# Substitutions in a minibinder against a Paludibacterium thioredoxin

The target is a thiol-disulfide isomerase/thioredoxin from Paludibacterium, possibly one domain of the full protein. Its site consists mostly of loops and mixes hydrophobic with acidic residues. All structures and binding effects here are computed, not measured, and may be mistaken.

Target sequence: MPHPQRLSPARLLACSLALLANFALAGPLDQAAFTDLAGRQVHLTDLRGKTVLVNFWGTWCGPCRKEMPMLNAMRQKWRGRNVEVVGIALDEKKPVQQFIQQQKINYPIWLGDENTTDLLPQLGNPAISVPFTLLIDKNGAILQRWVGEVSEASLKKALSSPAK

Starting binder, 88 residues: MLELMKEILEFIERNAGNSEEVRELIEEFLKKFRKHFRQLMRHVRLILKSNLSDDEVEERIENLFYVFQYRMRQRFRKLKREVRRALR

The two are predicted to dock like this:
Amino acid sequence: MPHPQRLSPARLLACSLALLANFALAGPLDQAAFTDLAGRQVHLTDLRGKTVLVNFWGTWCGPCRKEMPMLNAMRQKWRGRNVEVVGIALDEKKPVQQFIQQQKINYPIWLGDENTTDLLPQLGNPAISVPFTLLIDKNGAILQRWVGEVSEASLKKALSSPAK
Amino acid sequence: MLELMKEILEFIERNAGNSEEVRELIEEFLKKFRKHFRQLMRHVRLILKSNLSDDEVEERIENLFYVFQYRMRQRFRKLKREVRRALR
Repeated sequence: MPHPQRLSPARLLACSLALLANFALAGPLDQAAFTDLAGRQVHLTDLRGKTVLVNFWGTWCGPCRKEMPMLNAMRQKWRGRNVEVVGIALDEKKPVQQFIQQQKINYPIWLGDENTTDLLPQLGNPAISVPFTLLIDKNGAILQRWVGEVSEASLKKALSSPAK
Repeated sequence: MLELMKEILEFIERNAGNSEEVRELIEEFLKKFRKHFRQLMRHVRLILKSNLSDDEVEERIENLFYVFQYRMRQRFRKLKREVRRALR
């Protein structure tokens, strides 16, 4: 009579500890889940290996709307330098889709959820305001933070010297 | 904001008399609402004490209220899902 193969208690414990250790080493931004506009769950860890500019925004936010065409143009310039831009909207899907279509925003736009705004104080935005922008290196380290509008000059400086 | 608050109050009125589990879910939601509202008002007071122009004060306060409305709408959606699950 064949018996089921059973993992030893030590192997089960080791697997559990390894999973917990990996989870404990990931920062809160890496653990955060977002939803793309097709309804799929996505994470910033999906973009590991790239320099990523993460922009938190909403269609109701005037300064956000003003800076987004510049972010779109900068992404186009830096596409060959392994740089990506991601917008995380604190907003509803439909107005987001309408805005990005009208403004011809070509970079990925993800939607937040009930946990997204709790993340912002941990990332250096205690007021939980937008726009809020992070520059993240290829390994997931946060290199720079902008609370409020980002100037083109500041962005060019940061992207031209990503590893100080 | 008024529309969201109306929706929340109507939902609570409709469901508060159900089970103890539903009442506990509503109480936890209201606890988080009060906490987030206190946090919001703390930052509003800091902005009002600043040396910013009236226009800049208004813009920053509007930003905070829009984010708060977004936070509470997302949590309210979660509450509605939890209550539906509890009523099955």

The binder meets the site mainly through helix 3, with some help from helix 2. Every substitution is in the binder, and each candidate is built from the best design so far.

## Y66V+Y70S+R75Y

With Y66V+Y70S+R75Y, the binder is predicted to bind far less avidly. Originally, Tyr66 rests on target Trp60, and Arg75 pairs with target Asp118. Tyr70 lies against target Leu90, Asp91 and Thr117 and hydrogen-bonds to the backbone of Gly112 and Asp113. The candidate yields no reliable complex, perhaps because valine and serine cannot fill the space the rings leave.

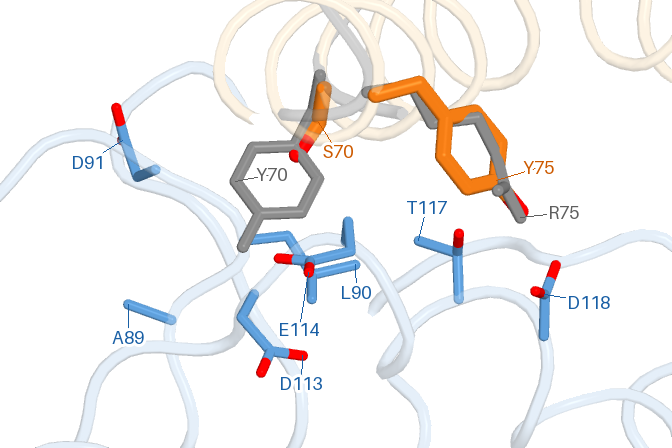
Y70S and R75Y overlaid on the earlier pose near target Leu90 and Asp118, with old side chains gray, new ones orange and target residues blue. The close-ups each come from a single predicted structure, whose polar contacts are dashed; the discussion ignores those that don't recur across predictions.

## R71K+Q74Y+R77K

With R71K+Q74Y+R77K in place, modelled binding is much weaker than for the starting design. Arg71 and Arg77 originally form salt bridges with target Asp118 and Glu92, respectively, while Gln74 touches target Asp113 and Glu114. No dependable pose emerges, so conserving the positive charges is not enough in this combination.

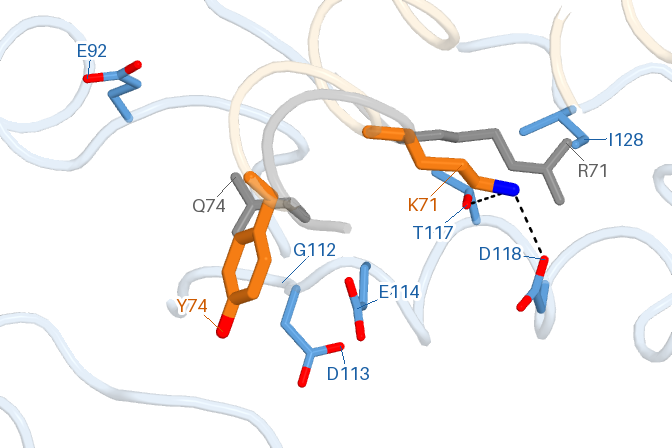
R71K and Q74Y near target Glu114, Thr117 and Asp118.

## E59D+Y70K+Q74L+R75Y

If tested, E59D+Y70K+Q74L+R75Y is expected to fall far behind the starting design. It shortens Glu59, which touches target Pro63, and again replaces Tyr70, Gln74 and Arg75. The binder is not placed convincingly, possibly because flexible lysine is a poor replacement for a ring against target Leu90.

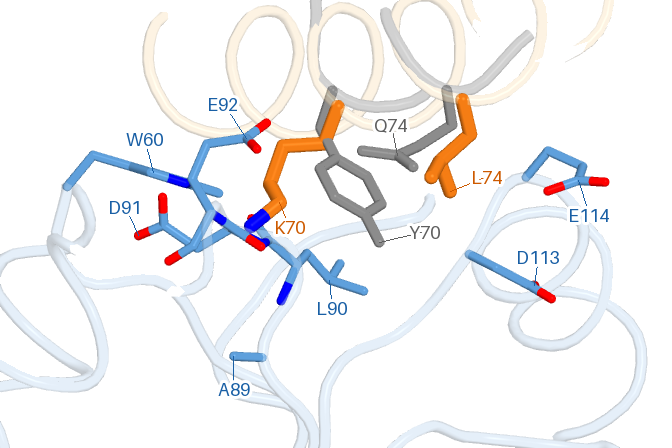
Y70K and Q74L superimposed on the earlier pose near target Leu90, Asp91 and Asp113.

## H43Y+L64F+R71F

For H43Y+L64F+R71F, the computed result is near parity with the starting design, which is retained. Tyr43 and Phe64 keep their predecessors' contact with target Ala127, and Tyr43 also reaches Pro126. Phe71 trades arginine's salt bridge and hydrogen bond for broader packing that includes target Leu90 and Ile128. Binder Asn63 loses target Val130, so gains and losses may cancel.

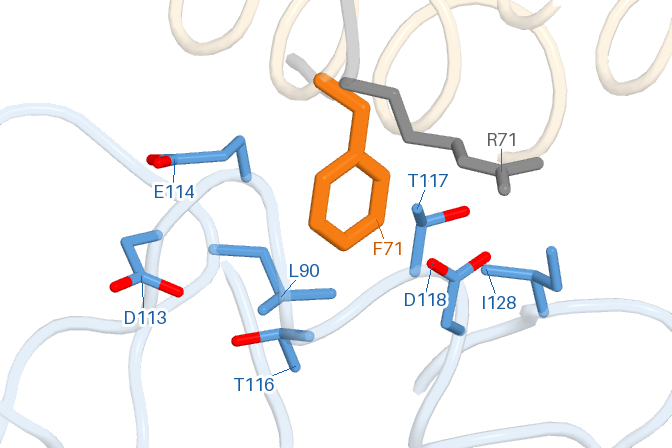
R71F among target Leu90, Thr117, Asp118 and Ile128.

## I26S+L64R+Y66Q

When introduced, I26S+L64R+Y66Q improves predicted binding, and this candidate becomes the best design so far. Leu64 only leans on target Ala127, whereas Arg64 also hydrogen-bonds to its backbone, a plausible source of the gain. Gln66 maintains contact with target Trp60, and position 26 makes no lasting contact before or after. Binder Val67 additionally reaches target Leu90 and Thr117.

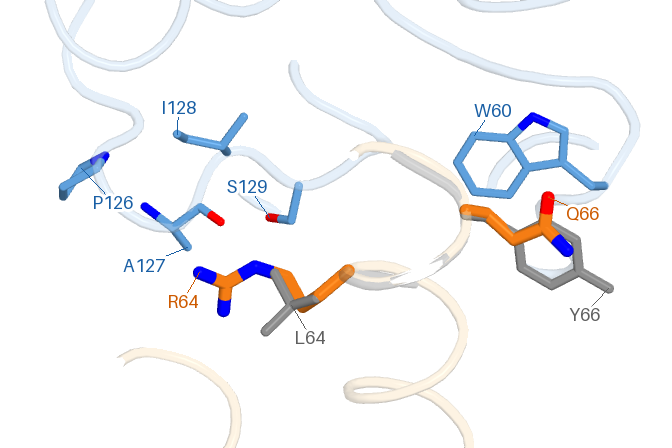
L64R and Y66Q beside target Ala127 and Trp60.

## H36W+Y70K+R75S

The H36W+Y70K+R75S form is predicted to perform far worse than the best design so far. His36 only grazes target Asp118, but the other substitutions remove the Tyr70 ring and the Arg75 salt bridge. No credible complex results. Since positions 70 and 75 again change together, their effects cannot be separated.

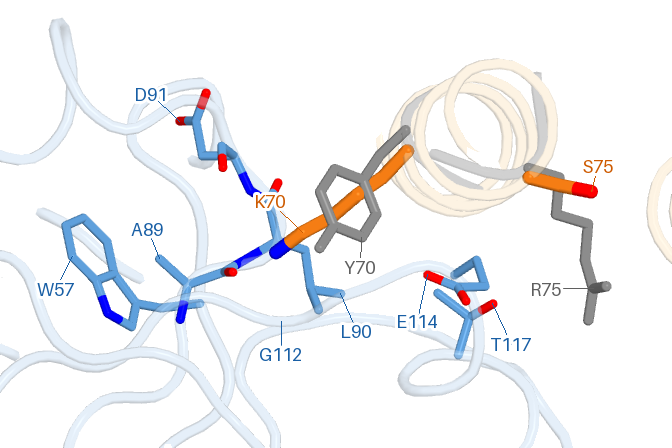
Y70K and R75S mapped onto the earlier pose near target Leu90, Asp91 and Glu114.

## H43D+R64K+R77N+K78N

With H43D+R64K+R77N+K78N, the modelled binder holds the target far less avidly. Asp43 gives up histidine's contacts with target Pro126, Ala127 and Ile128. Lys64 keeps the backbone hydrogen bond to target Ala127 but not the packing. Asn77 loses the salt bridge to target Glu92, while Asn78 still touches Glu114. Shorter side chains seem to loosen both ends of the interface.

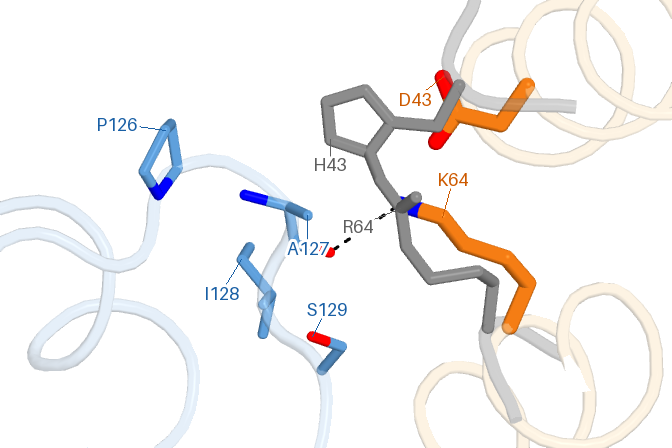
R64K and H43D beside target Pro126, Ala127 and Ile128.

## N15Y+R71E+Q74M+R75H

With N15Y+R71E+Q74M+R75H in place, predicted binding is stronger, and all these substitutions carry forward. Glu71 still hydrogen-bonds to target Thr117, Met74 takes over glutamine's packing on target Asp113 and Glu114, and His75 bonds to the Glu114 backbone. The arginine salt bridges to target Asp118 disappear, but binder Lys35 now pairs with it. Removing positive charge near this acidic patch may therefore be tolerable when other contacts compensate. Position 15, in helix 1, has no stable target contact.

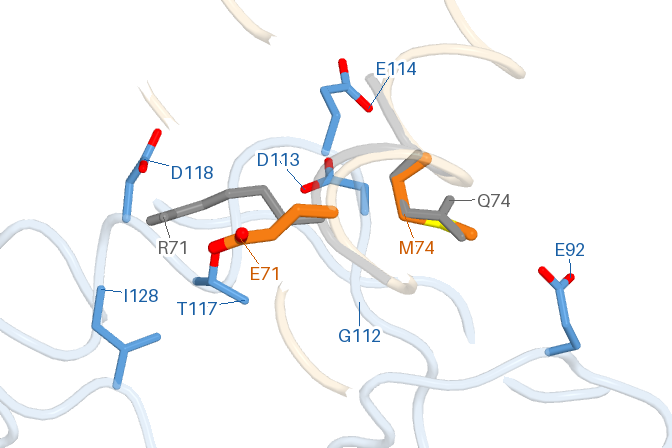
R71E and Q74M near target Asp113, Glu114 and Thr117.

## Q39E+Q66L+R73L+K78Y

Q39E+Q66L+R73L+K78Y should, by prediction, come out far behind the best design so far. Gln39 only brushes target Ile128, whereas Glu39 brings a negative charge close to target Asp118, a likely repulsion. Leu66 and Tyr78 preserve contact with target Trp60 and Glu114, respectively, and Leu73 settles against target Glu92. Losing positive charges beside these glutamates may add to the cost.

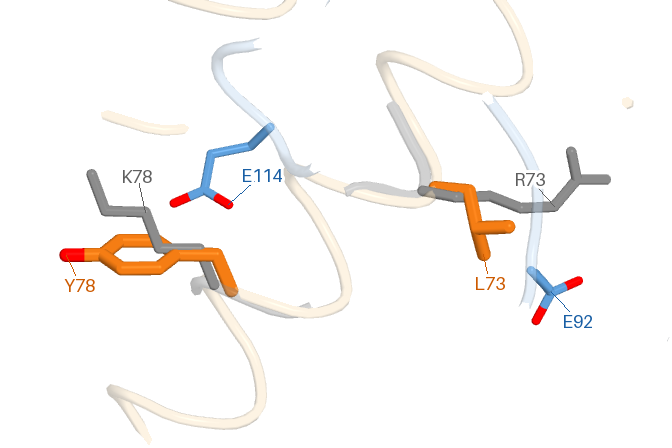
K78Y and R73L beside target Glu114 and Glu92.

## Y70V+E71Y+R81H

For Y70V+E71Y+R81H, the computed result is a large loss relative to the best design so far. Val70 touches target Trp60 and Asp91 but lacks tyrosine's contacts with Leu90, Gly112 and Asp113. Tyr71 reaches target Leu90 and Asp113 instead, apparently without compensating, and loses glutamate's hydrogen bond to Thr117. Position 81 has no persistent contact either way.

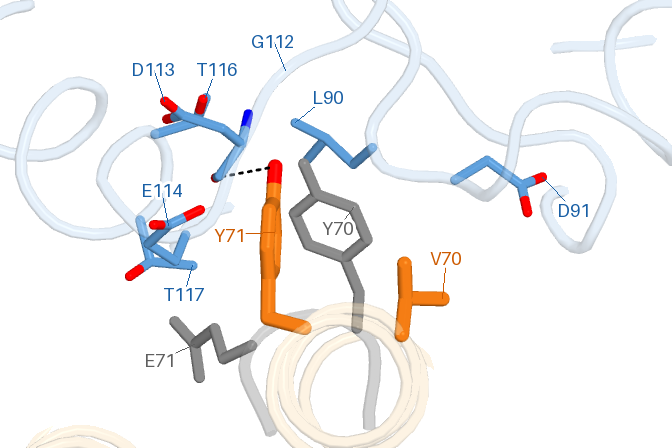
Y70V and E71Y near target Leu90, Asp91, Asp113 and Thr117.

## N63Q+Q66K+M74F

When introduced, N63Q+Q66K+M74F severely impairs modelled binding. The longer Gln63 rests on target Trp60 and loses asparagine's hydrogen bond to the Val130 backbone. Lys66 and Phe74 keep their predecessors' partners, but binder His75 loses target Glu114 and binder Arg64 loses target Ile128. The bulkier side chains may shift the seating of helix 3.

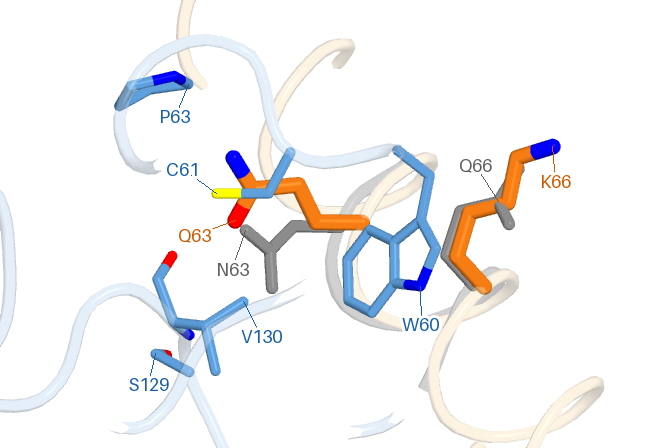
N63Q and Q66K near target Trp60 and Val130.

## Q39V+V67T+Y70E

The Q39V+V67T+Y70E form is expected to perform far worse than the best design so far, and no trustworthy pose is obtained. Gln39 has little contact to lose. Threonine, however, adds a hydroxyl where Val67 meets target Trp60, and glutamate replaces the ring at 70 with a negative charge that could repel target Asp91.

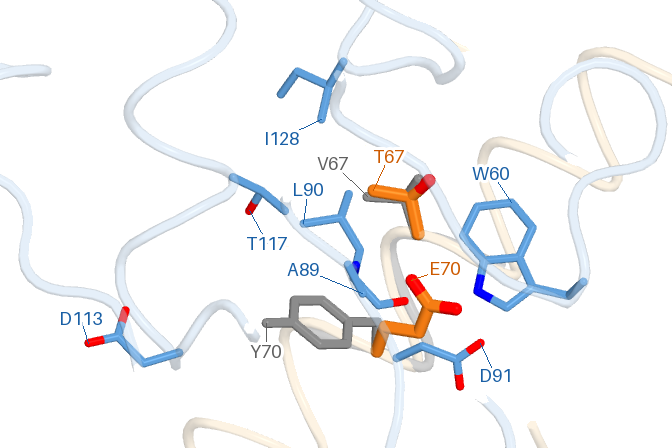
Y70E and V67T placed on the earlier pose near target Trp60, Leu90 and Asp91.

## H43Y+Y70F+M72I

With H43Y+Y70F+M72I, the binder is predicted to bind more avidly, and these substitutions are kept. Phe70 lacks tyrosine's hydrogen bonds yet packs against target Leu90, Asp91, Gly112 and Asp113, suggesting that the ring matters more than the hydroxyl. Tyr43 retains only target Ala127 among histidine's partners, and position 72 remains without steady contact. Binder Arg64 gains hydrogen bonds to the backbone of target Ala127 and Ile128, perhaps offsetting the bond that binder Asn63 loses to target Val130.

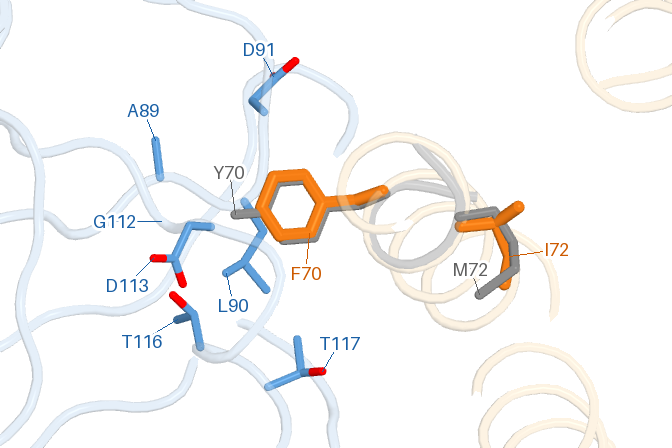
Y70F and M72I with target Leu90, Asp91, Gly112 and Asp113.

## K35R+E71Y+M74Q+K78M

With K35R+E71Y+M74Q+K78M in place, computed binding is weaker than for the best design so far. Arg35 preserves the salt bridge to target Asp118, and Gln74 and Met78 keep the same partners. Tyr71 touches target Thr117 without glutamate's hydrogen bond. That loss may contribute, as may removal of a positive charge beside target Glu114, but the contacts change too little to settle the cause.

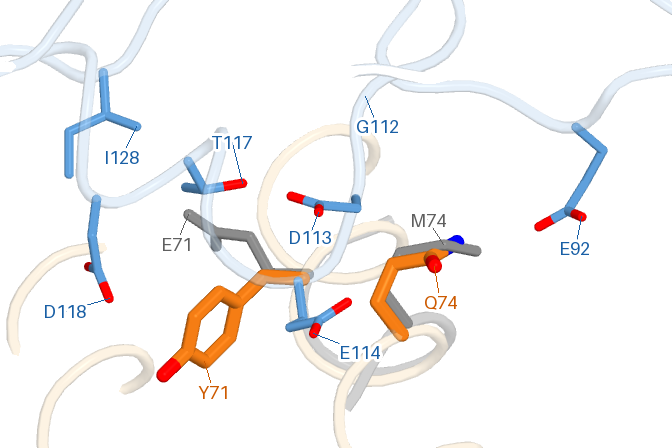
M74Q and E71Y near target Asp113, Glu114 and Thr117.

## Q39R+Y43Q+V67E

If tested, Q39R+Y43Q+V67E is expected to trail the best design so far by a wide margin. Gln39 and Tyr43 previously rest on target Ile128 and Ala127, and Val67 on target Trp60 and Leu90. No reliable binding arrangement is found, plausibly because Glu67 forces a charge against that hydrophobic surface.

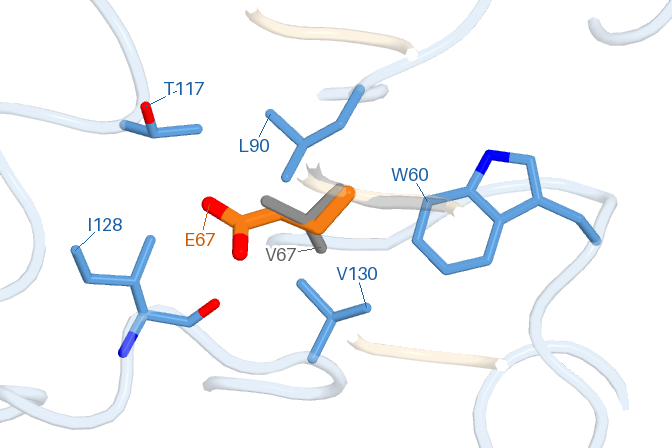
V67E modelled onto the earlier pose near target Trp60, Leu90 and Ile128.

## Final design and target preferences

The overall best design combines I26S+L64R+Y66Q, N15Y+R71E+Q74M+R75H and H43Y+Y70F+M72I. It is predicted to bind far better than the starting design, with a confidently modelled interface.

Final sequence: MLELMKEILEFIERYAGNSEEVRELSEEFLKKFRKHFRQLMRYVRLILKSNLSDDEVEERIENRFQVFQFEIRMHFRKLKREVRRALR

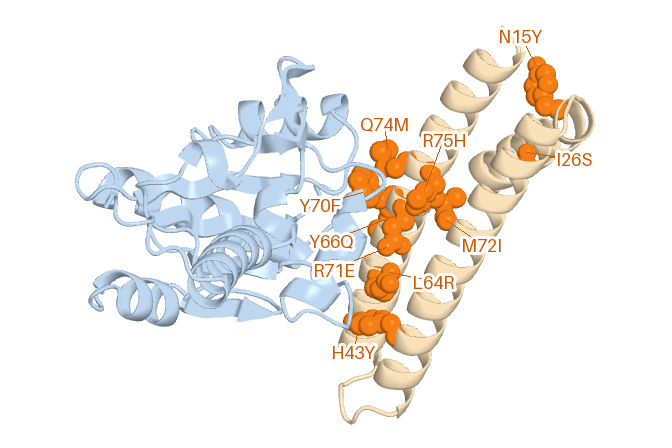
The final complex, with the target pale blue, the binder pale orange and side chains that differ from the start as orange spheres.

Because substitutions are made in groups, individual preferences remain inferences. The predictions favor an aromatic ring at binder position 70, against target Leu90 and Asp91, beside a small hydrophobic residue at 67 facing target Trp60. On one flank, they favor Arg64 bonding to the target backbone at Ala127 and Ile128, a ring at 43, and Asn63 and Gln66 against target Trp60. On the other, binder Glu71 bonds to target Thr117, while Met74 and His75 meet target Glu114. Binder Lys35, Arg77 and Lys78 supply positive charge near target Asp118, Glu92 and Glu114, respectively.

The predictions argue against nonaromatic residues at binder position 70, polar or charged residues at 67, and acidic residues at 39 or 43.